Shaping a nanobody against a phosphopantetheine-binding protein

The surface this nanobody covers is a mostly helical patch with a short adjoining loop, where leucines and a methionine lie among aspartates and a serine. It belongs to a phosphopantetheine-binding protein from Dactylosporangium, and the sequence shown may be just one domain of it.

Target sequence: MSAPLSELDTAAKLLREHAGVTGAVALRGPDGRRVLAVVPGLATVPVDLRDHLWETLDPADLPDVLVAVDVLPADAAGLDTEGPGSHTFRAPSTPTEEQLAEIWTETLGRARVGADDNFLDLGGDSMTAALLLDLTNERLETGLTLGDLLSSPSLAAVAETVDRSRPAS

Starting nanobody: EVQLLESGGGLVQPGGSLRLSCAASGRDFGFLIMAWFRQAPGKERELVSEILYGGSSTYADSVKGRFTISRDNSKNTLYLQMNSLKPEDTAVYYCNAKDIIPRRVYDYWGQGTLVTVSS

Folding the sequences together gives this model.
């Protein structure tokens, strides 16, 4: 059922050649979007694969959606393209989101962090969490806790928590 | 496998002080983020204070200025110094430790120690 997408053949091949990838397939979603499904290895952080594509390929060769899956699907019909397995980049858009993205790129060693990115998906651990919380609380003059960070599905959700906890300035 | 053993709870009069201790043991005790939580009768468990491996700490507004969290990383022990205690501080106090690795959170809890602030 999946029609081959010649533009995504380059992206799929690039991922299949990546040491941390078990499989990749290009699919057309029912809404016409170009979906790239990838099976990452156990030690592979899925956003590394997204960033590798973004840094290597022309925009025309990029998928609309990158989805991490356990098993390669035959078509896109069952994929959750908007859930936690999706690793599509969305630029930070509020002042707090922009400040958090700067802190997250620094502490996590990333070139970029999207507004929908999750701390654990980005490779966060105890050490980076401690650094991130210290920097956030100092620079944004707030009291963000580890519970706030871990319960938030995304950078944007963390930004919302910070905005609710600060006096208006 | 991290095990947390709390001590130091008891009965104290308003305005009094207590010091809680939490000894952590296990093979993988490393870059844990540690915290004290409490649960008063009929209420949800709430964060009291949290301390990061480097010693930076946060406090709930209701205890700020009265409670001090600290840790001794060489002994893997967490402390809570509670001063100027109020009846509203009456609760079971729980030690918590989290160990975070990419895509996984390990969450450890002690059994709790009761603090009663009463005349």
């Amino acid at each position: 059922m999946s029609a081959p997408l010649s533009e995504l053949d380059t992206a799929a091949k690039l991922l299949r050649e990546h040491a941390g990838v078990t499989g990749a397939v290009a699919l057309r979603g029912p809404d016409g979007r170009r979906v790239l499904a990838v099976v990452p290895g156990l030690a592979t952080v899925p956003v590394d694969l997204r960033d590798h594509l973004w840094e290597t390929l022309d925009p025309a060769d990029l998928p609309d959606v990158l989805v991490a899956v356990d098993v390669l699907p035959a078509d896109a019909a069952g994929l959750d393209t908007e859930g936690p397995g999706s690793h599509t980049f969305r630029a930070p858009s509020t002042p707090t989101e922009e400040q958090l993205a700067e802190i997250w790129t620094e502490t996590l060693g990333r070139a970029r962090v999207g507004a929908d990115d999750n701390f654990l998906d980005l490779g966060g651990d105890s050490m980076t969490a401690a650094l991130l919380l210290d920097l956030t609380n100092e620079r944004l003059e707030t009291g963000l806790t580890l519970g706030d960070l871990l319960s938030s599905p995304s950078l944007a959700a963390v930004a919302e928590t910070v905005d609710r906890s600060r006096p208006a300035s | 496998e991290v095990q947390l053993l709390e001590s130091g709870g008891g009965l104290v009069q308003p305005g009094g002080s207590l010091r809680l201790s939490c000894a952590a043991s296990g093979r993988d005790f490393g870059f844990l983020i540690m915290a004290w939580f409490r649960q008063a009768p009929g209420k949800e468990r709430e964060l009291v204070s949290e301390i990061l491996y480097g010693g930076s700490s946060t406090y709930a507004d209701s205890v700020k200025g009265r409670f001090t969290i600290s840790r001794d990383n060489s002994k893997n022990t967490l402390y809570l110094q509670m001063n100027s205690l109020k009846p509203e501080d009456t609760a079971v106090y729980y030690c918590n430790a989290k160990d975070i690795i990419p895509r996984r959170v390990y969450d450890y809890w002690g059994q709790g120690t009761l603090v009663t602030v009463s005349s």

Residues are numbered sequentially along each chain, not by an antibody scheme. All structures here are models, so every effect on binding is a prediction and not a measurement.

The starting design is the first lead, and it touches the target with all three binding loops, CDR1 to CDR3, and a little framework. Each variant is built on the current lead and compared with it.

The first variant, I100T in CDR3, ranks lower. The binder's I100 packs against target D125, S126, L146 and L150, while its backbone hydrogen-bonds to S126. With threonine the model finds no reliable pose, perhaps because a smaller, more polar side chain covers the leucines poorly.

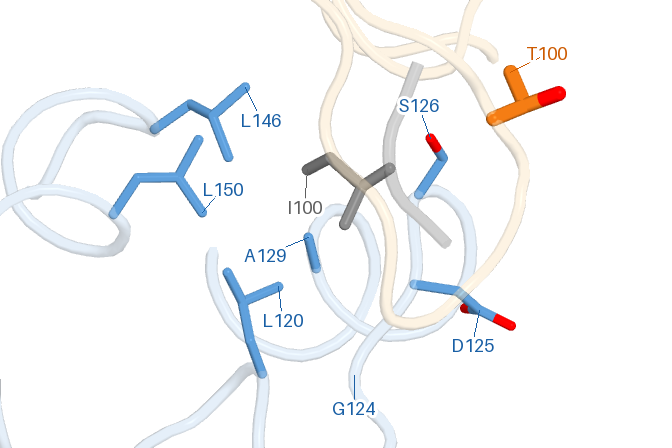
I100T overlaid on the earlier pose near target S126, L146 and L150, with the old side chain gray, the new one orange and target residues blue. These views use one predicted model apiece and draw its polar contacts as dashes; a bond that most other predictions lack is treated as absent in the text.

K98E, also in CDR3, is computed to be unfavorable. Lysine can lay its long hydrocarbon stem against target L146 and L150, whereas glutamate would bring a charge closer to them. That may be why the variant's placement is uncertain.

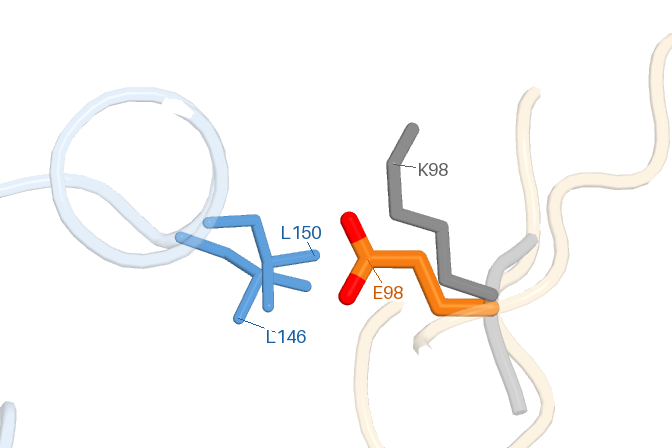
K98E overlaid on the earlier pose, with target L146 and L150.

Combining I33L, S57A, K98I and I101F gives a variant that comes out behind in the prediction. In the lead, binder I33 and K98 both touch target L146, I101 grazes the target and S57 has no steady contact. No dependable pose emerges, and no single mutation can be blamed.

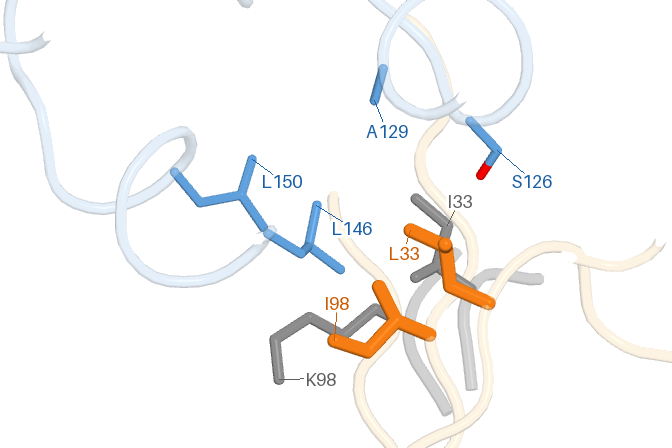
K98I and I33L, with target S126, A129, L146 and L150.

K98I alone ranks higher and becomes the current lead. Isoleucine keeps the contact with target L146, although its contact with L150 drops out and binder I100 and P102 lose their packing on target L146 and G123, respectively. The likely benefit is an uncharged, hydrophobic side chain beside a leucine.

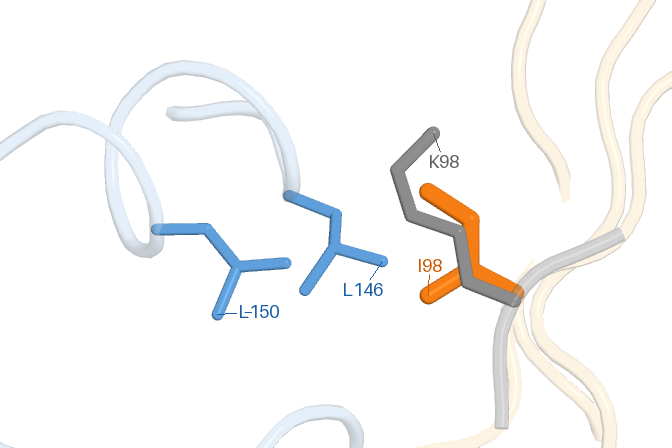
K98I, with target L146 and L150.

For E50H, T58H and V105G together, the predicted effect is strongly negative. Binder E50 in CDR2 packs on target T145 and L146 and hydrogen-bonds to the L146 backbone, T58 only brushes the surface, and V105 in CDR3 rests on target L120 and L150. Glycine has no side chain to cover those leucines, but the variant lacks a trustworthy pose and the histidines could also be responsible.

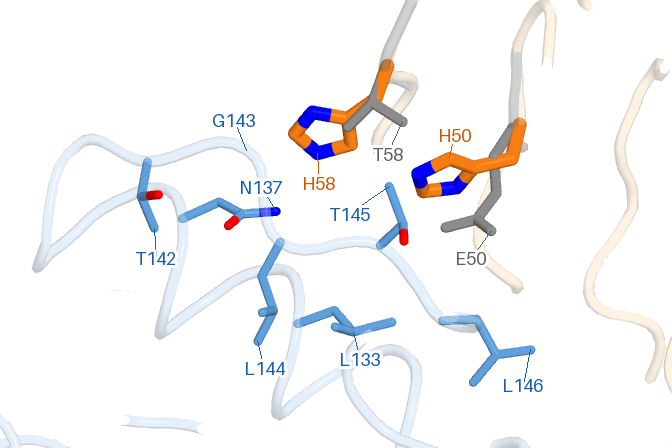
E50H and T58H overlaid on the earlier pose, with target L133, N137, T145 and L146.

The next variant carries I33L, D99S, I101S and R103G, and it ranks far lower. Binder D99 had hydrogen-bonded to target S126. Binder R103 had packed on target V45, formed a salt bridge with D48 and hydrogen-bonded to the D121 backbone, despite the like charge of target R110 nearby. Losing these CDR3 contacts could explain why the model cannot settle on a complex.

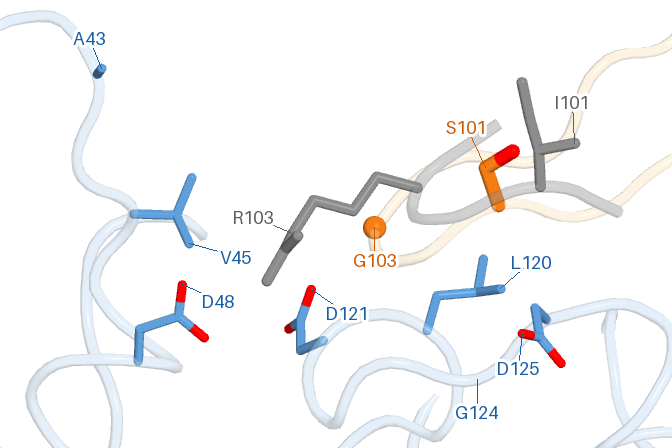
R103G and I101S, with target V45, D48, D121 and D125.

T58D, R103I and V105T also come out far behind in the prediction, with no clear binding mode. The binder again gives up its arginine, and a hydroxyl enters the position facing target L120 and L150. Either might be costly, as might the new charge at 58.

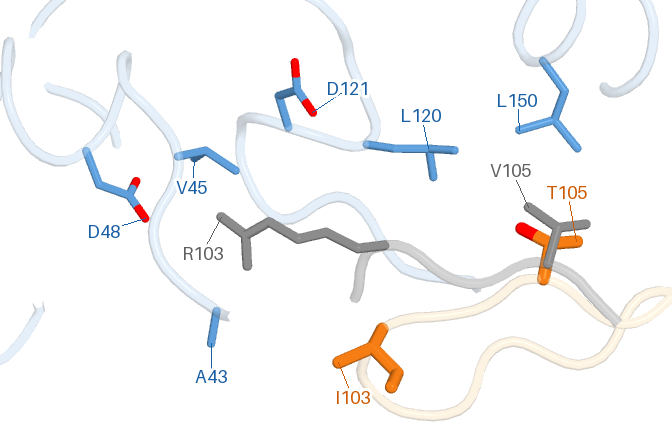
R103I and V105T overlaid on the earlier pose, with target D48, L120, D121 and L150.

R103V by itself is computed to be strongly unfavorable. Valine can neither pair with target D48 nor donate a side-chain hydrogen bond to D121, and the pose becomes uncertain. This particular lead appears to depend on the arginine's contacts.

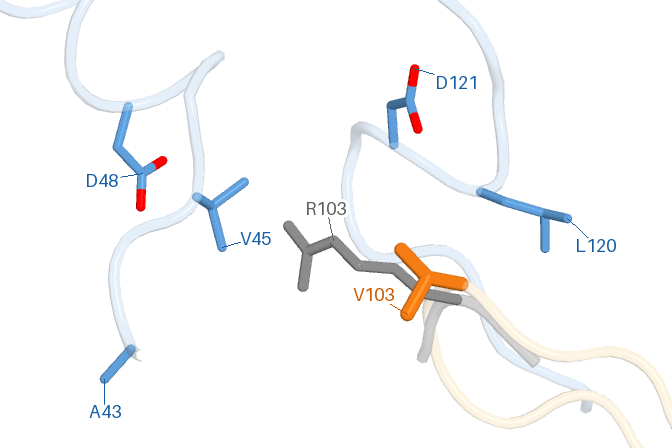
R103V, with target V45, D48 and D121.

With I33L alone, in CDR1, the predicted effect is positive, and the mutation is carried forward. Leucine keeps the packing on target L146 and adds S126, while binder E50 stops packing on L146. The two side chains are isomers, so the gain probably comes from shape: leucine branches farther from the backbone.

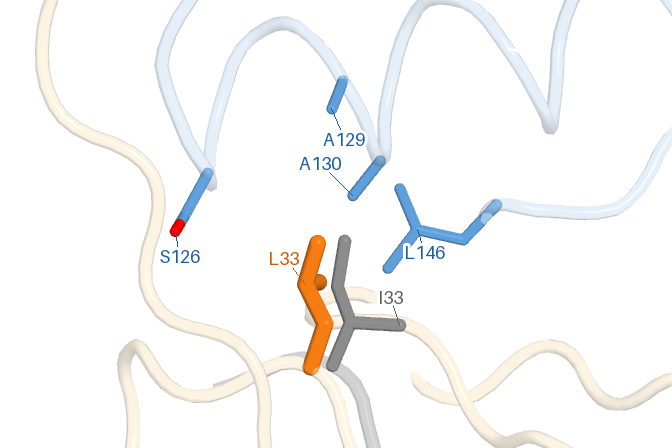
I33L, with target S126, A129, A130 and L146.

I98D ranks much lower. In the current lead, binder I98 lies against target L146 and L150, and the aspartate variant cannot be placed with confidence. As with glutamate, the likely problem is a carboxylate shedding water to sit beside leucines that offer it no polar partner.

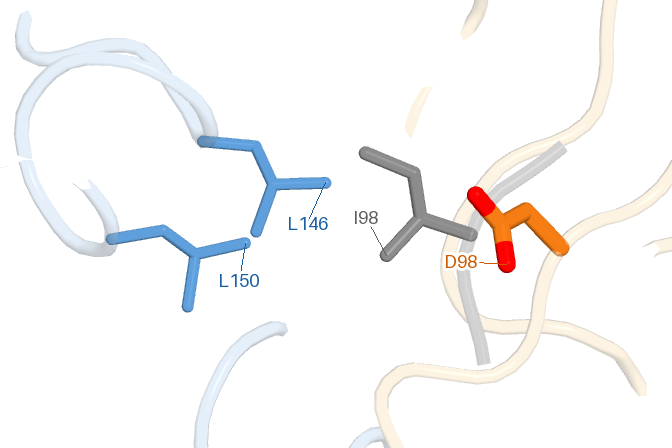
I98D, with target L146 and L150.

G30I and L32A in CDR1, together with D99S, come out ahead in the prediction, and all three join the lead. Binder positions 30 and 32 had no steady contacts. Now both pack on target S126 and hydrogen-bond to it through their backbones, and I30 also reaches M127. Binder S99 only skims S126, and binder L33, E50 and L52 lose contacts with target S126, L146 and A130, respectively. CDR1 seems to take over the hold on the serine, though the credit belongs to the set.

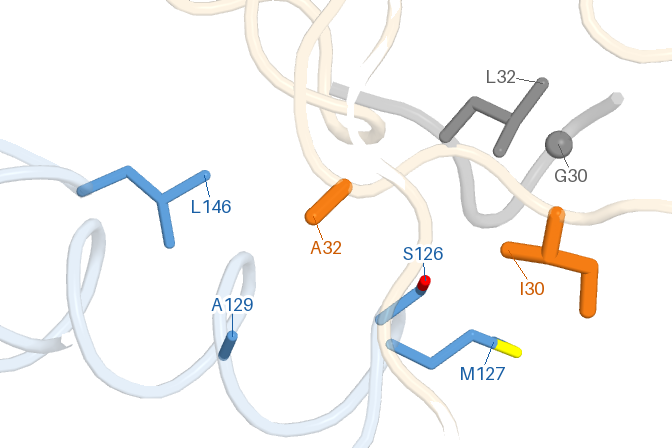
L32A and G30I, with the old binder overlaid on the new pose beside target S126 and M127.

L52R in CDR2 is computed to be highly unfavorable. Arginine keeps leucine's packing on target L133 and even adds a salt bridge to D134, so the contacts alone do not explain the result. The cost of partly burying a charge may outweigh the new pairing.

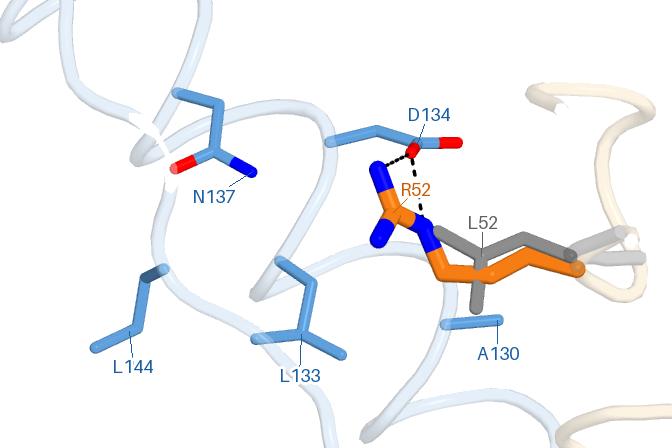
L52R, with target A130, L133 and D134.

L33F falls far behind in the prediction. Where leucine touches target L146, the ring also reaches S126, A129, A130 and L133, and binder I100 gains packing on S126 and L146. However, binder I30 loses its hydrogen bond to S126 and its packing on S126 and M127. The bulkier residue seems to make its contacts at the expense of the rest of CDR1.

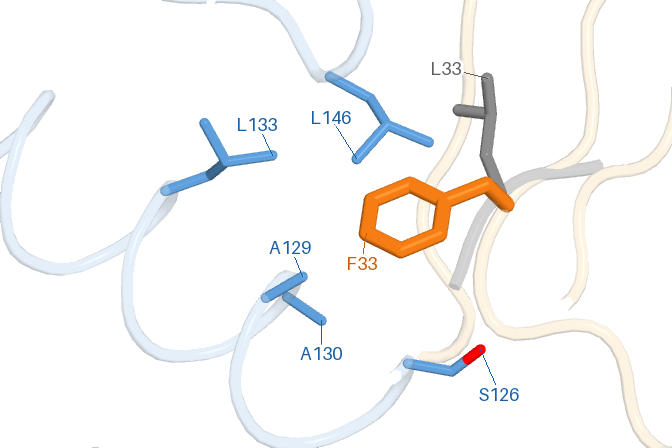
L33F, with target S126, A129, A130, L133 and L146.

G54L in CDR2 ranks about level, so the lead stands. Glycine lies just within reach of target D134, while leucine packs on L131. The new hydrophobic contact brings no evident predicted gain by itself.

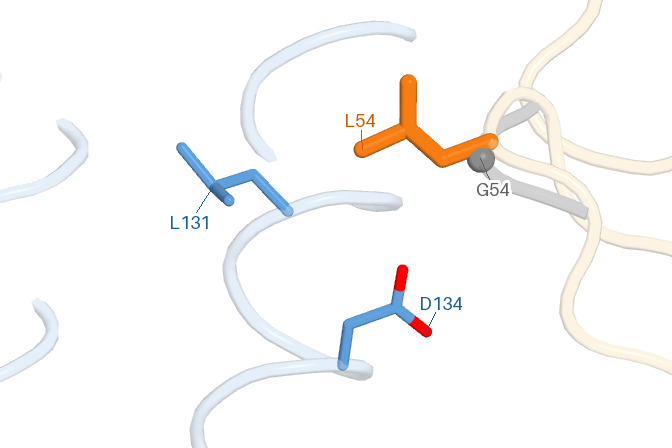
G54L, with target L131 and D134.

A variant with I30P, L33S, I100F and V105P ranks far lower and has no convincing pose. All four binder positions touch the target in the lead. Proline restricts the backbone, serine offers target L146 little hydrophobic surface, and phenylalanine may crowd the region around S126, but these effects cannot be separated.

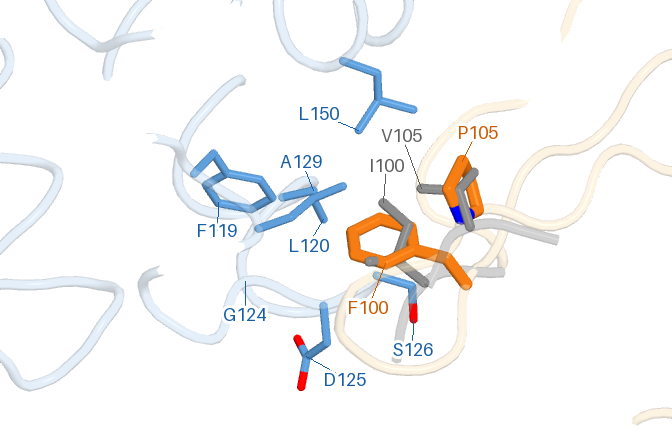
I100F and V105P, with target L120, D125, S126 and L150.

Y53L, G54L, R103G and R104E are together computed to be favorable, giving a new lead. In CDR2, L53 keeps tyrosine's contact with target M127 and adds A130, and L54 packs on target L131, while binder I30 lets go of M127. Binder position 104 has no steady contact before or after. By now R103 only grazes target L120 and no longer pairs with D48, which may explain why it can be replaced here. Since G54L alone was neutral, the gain presumably involves at least one of the other mutations.

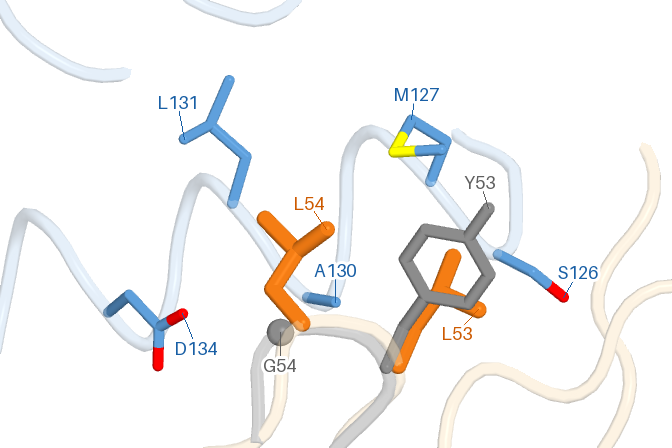
Y53L and G54L, with target M127, A130, L131 and D134.

S57A leaves the ranking essentially unchanged and is not kept. Neither side chain at this CDR2 position has a steady target contact. Because K98I and I33L each helped singly, suspicion in the earlier combination shifts toward I101F, although it is never tested alone.

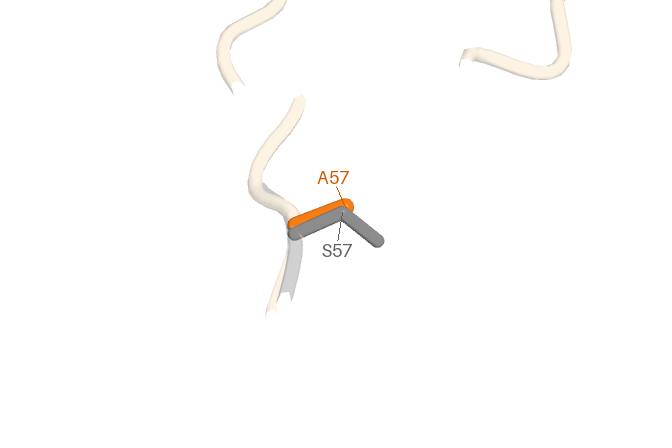
S57A, with no target residue close enough to be drawn.

For F29V in CDR1, the predicted effect is neutral, and phenylalanine stays. Neither residue touches the target consistently, so removing the ring appears to matter little.

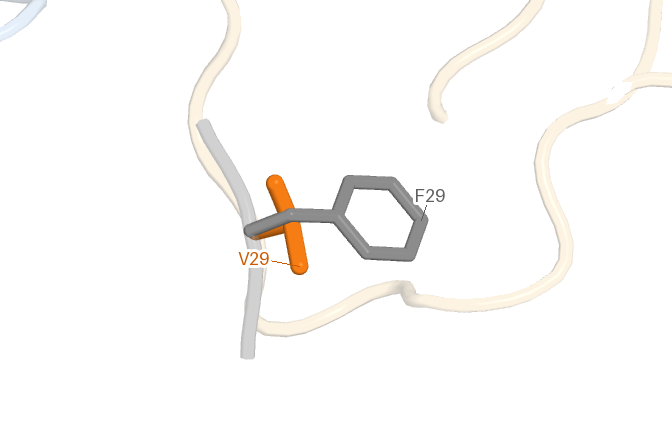
F29V, with no target residue close enough to be drawn.

The best design overall carries G30I, L32A, I33L, Y53L, G54L, K98I, D99S, R103G and R104E. It ranks far higher than the start, and its interface is modeled with confidence.

Final nanobody: EVQLLESGGGLVQPGGSLRLSCAASGRDFIFALMAWFRQAPGKERELVSEILLLGSSTYADSVKGRFTISRDNSKNTLYLQMNSLKPEDTAVYYCNAISIIPGEVYDYWGQGTLVTVSS

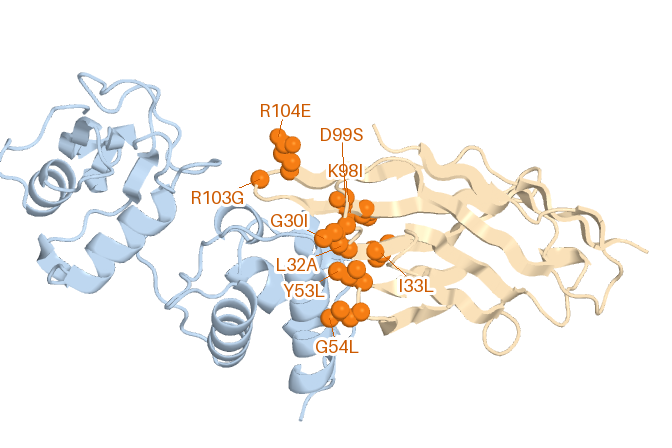
The final complex, with the target pale blue, the binder pale orange and the side chains that differ from the start as orange spheres.

The predictions favor a binder that surrounds target S126 with backbone hydrogen bonds, here from I30, A32 and I100, and covers the nearby hydrophobic surface with aliphatic side chains. Binder L33 and I98 meet target L146, I100 and V105 meet L150, and V105 also reaches L120. In CDR2, leucines at 52, 53 and 54 lie along target L133, M127, A130 and L131, while S56 hydrogen-bonds to D134.

They disfavor acidic residues at binder position 98, threonine at 100, arginine at 52 and a bulky ring at 33. Arginine at 103 seems necessary only while it engages target D48 and D121, so check the current pose before removing it. Against this target, the predictions reward side chains that fit without displacing their neighbors more than those that simply add contacts.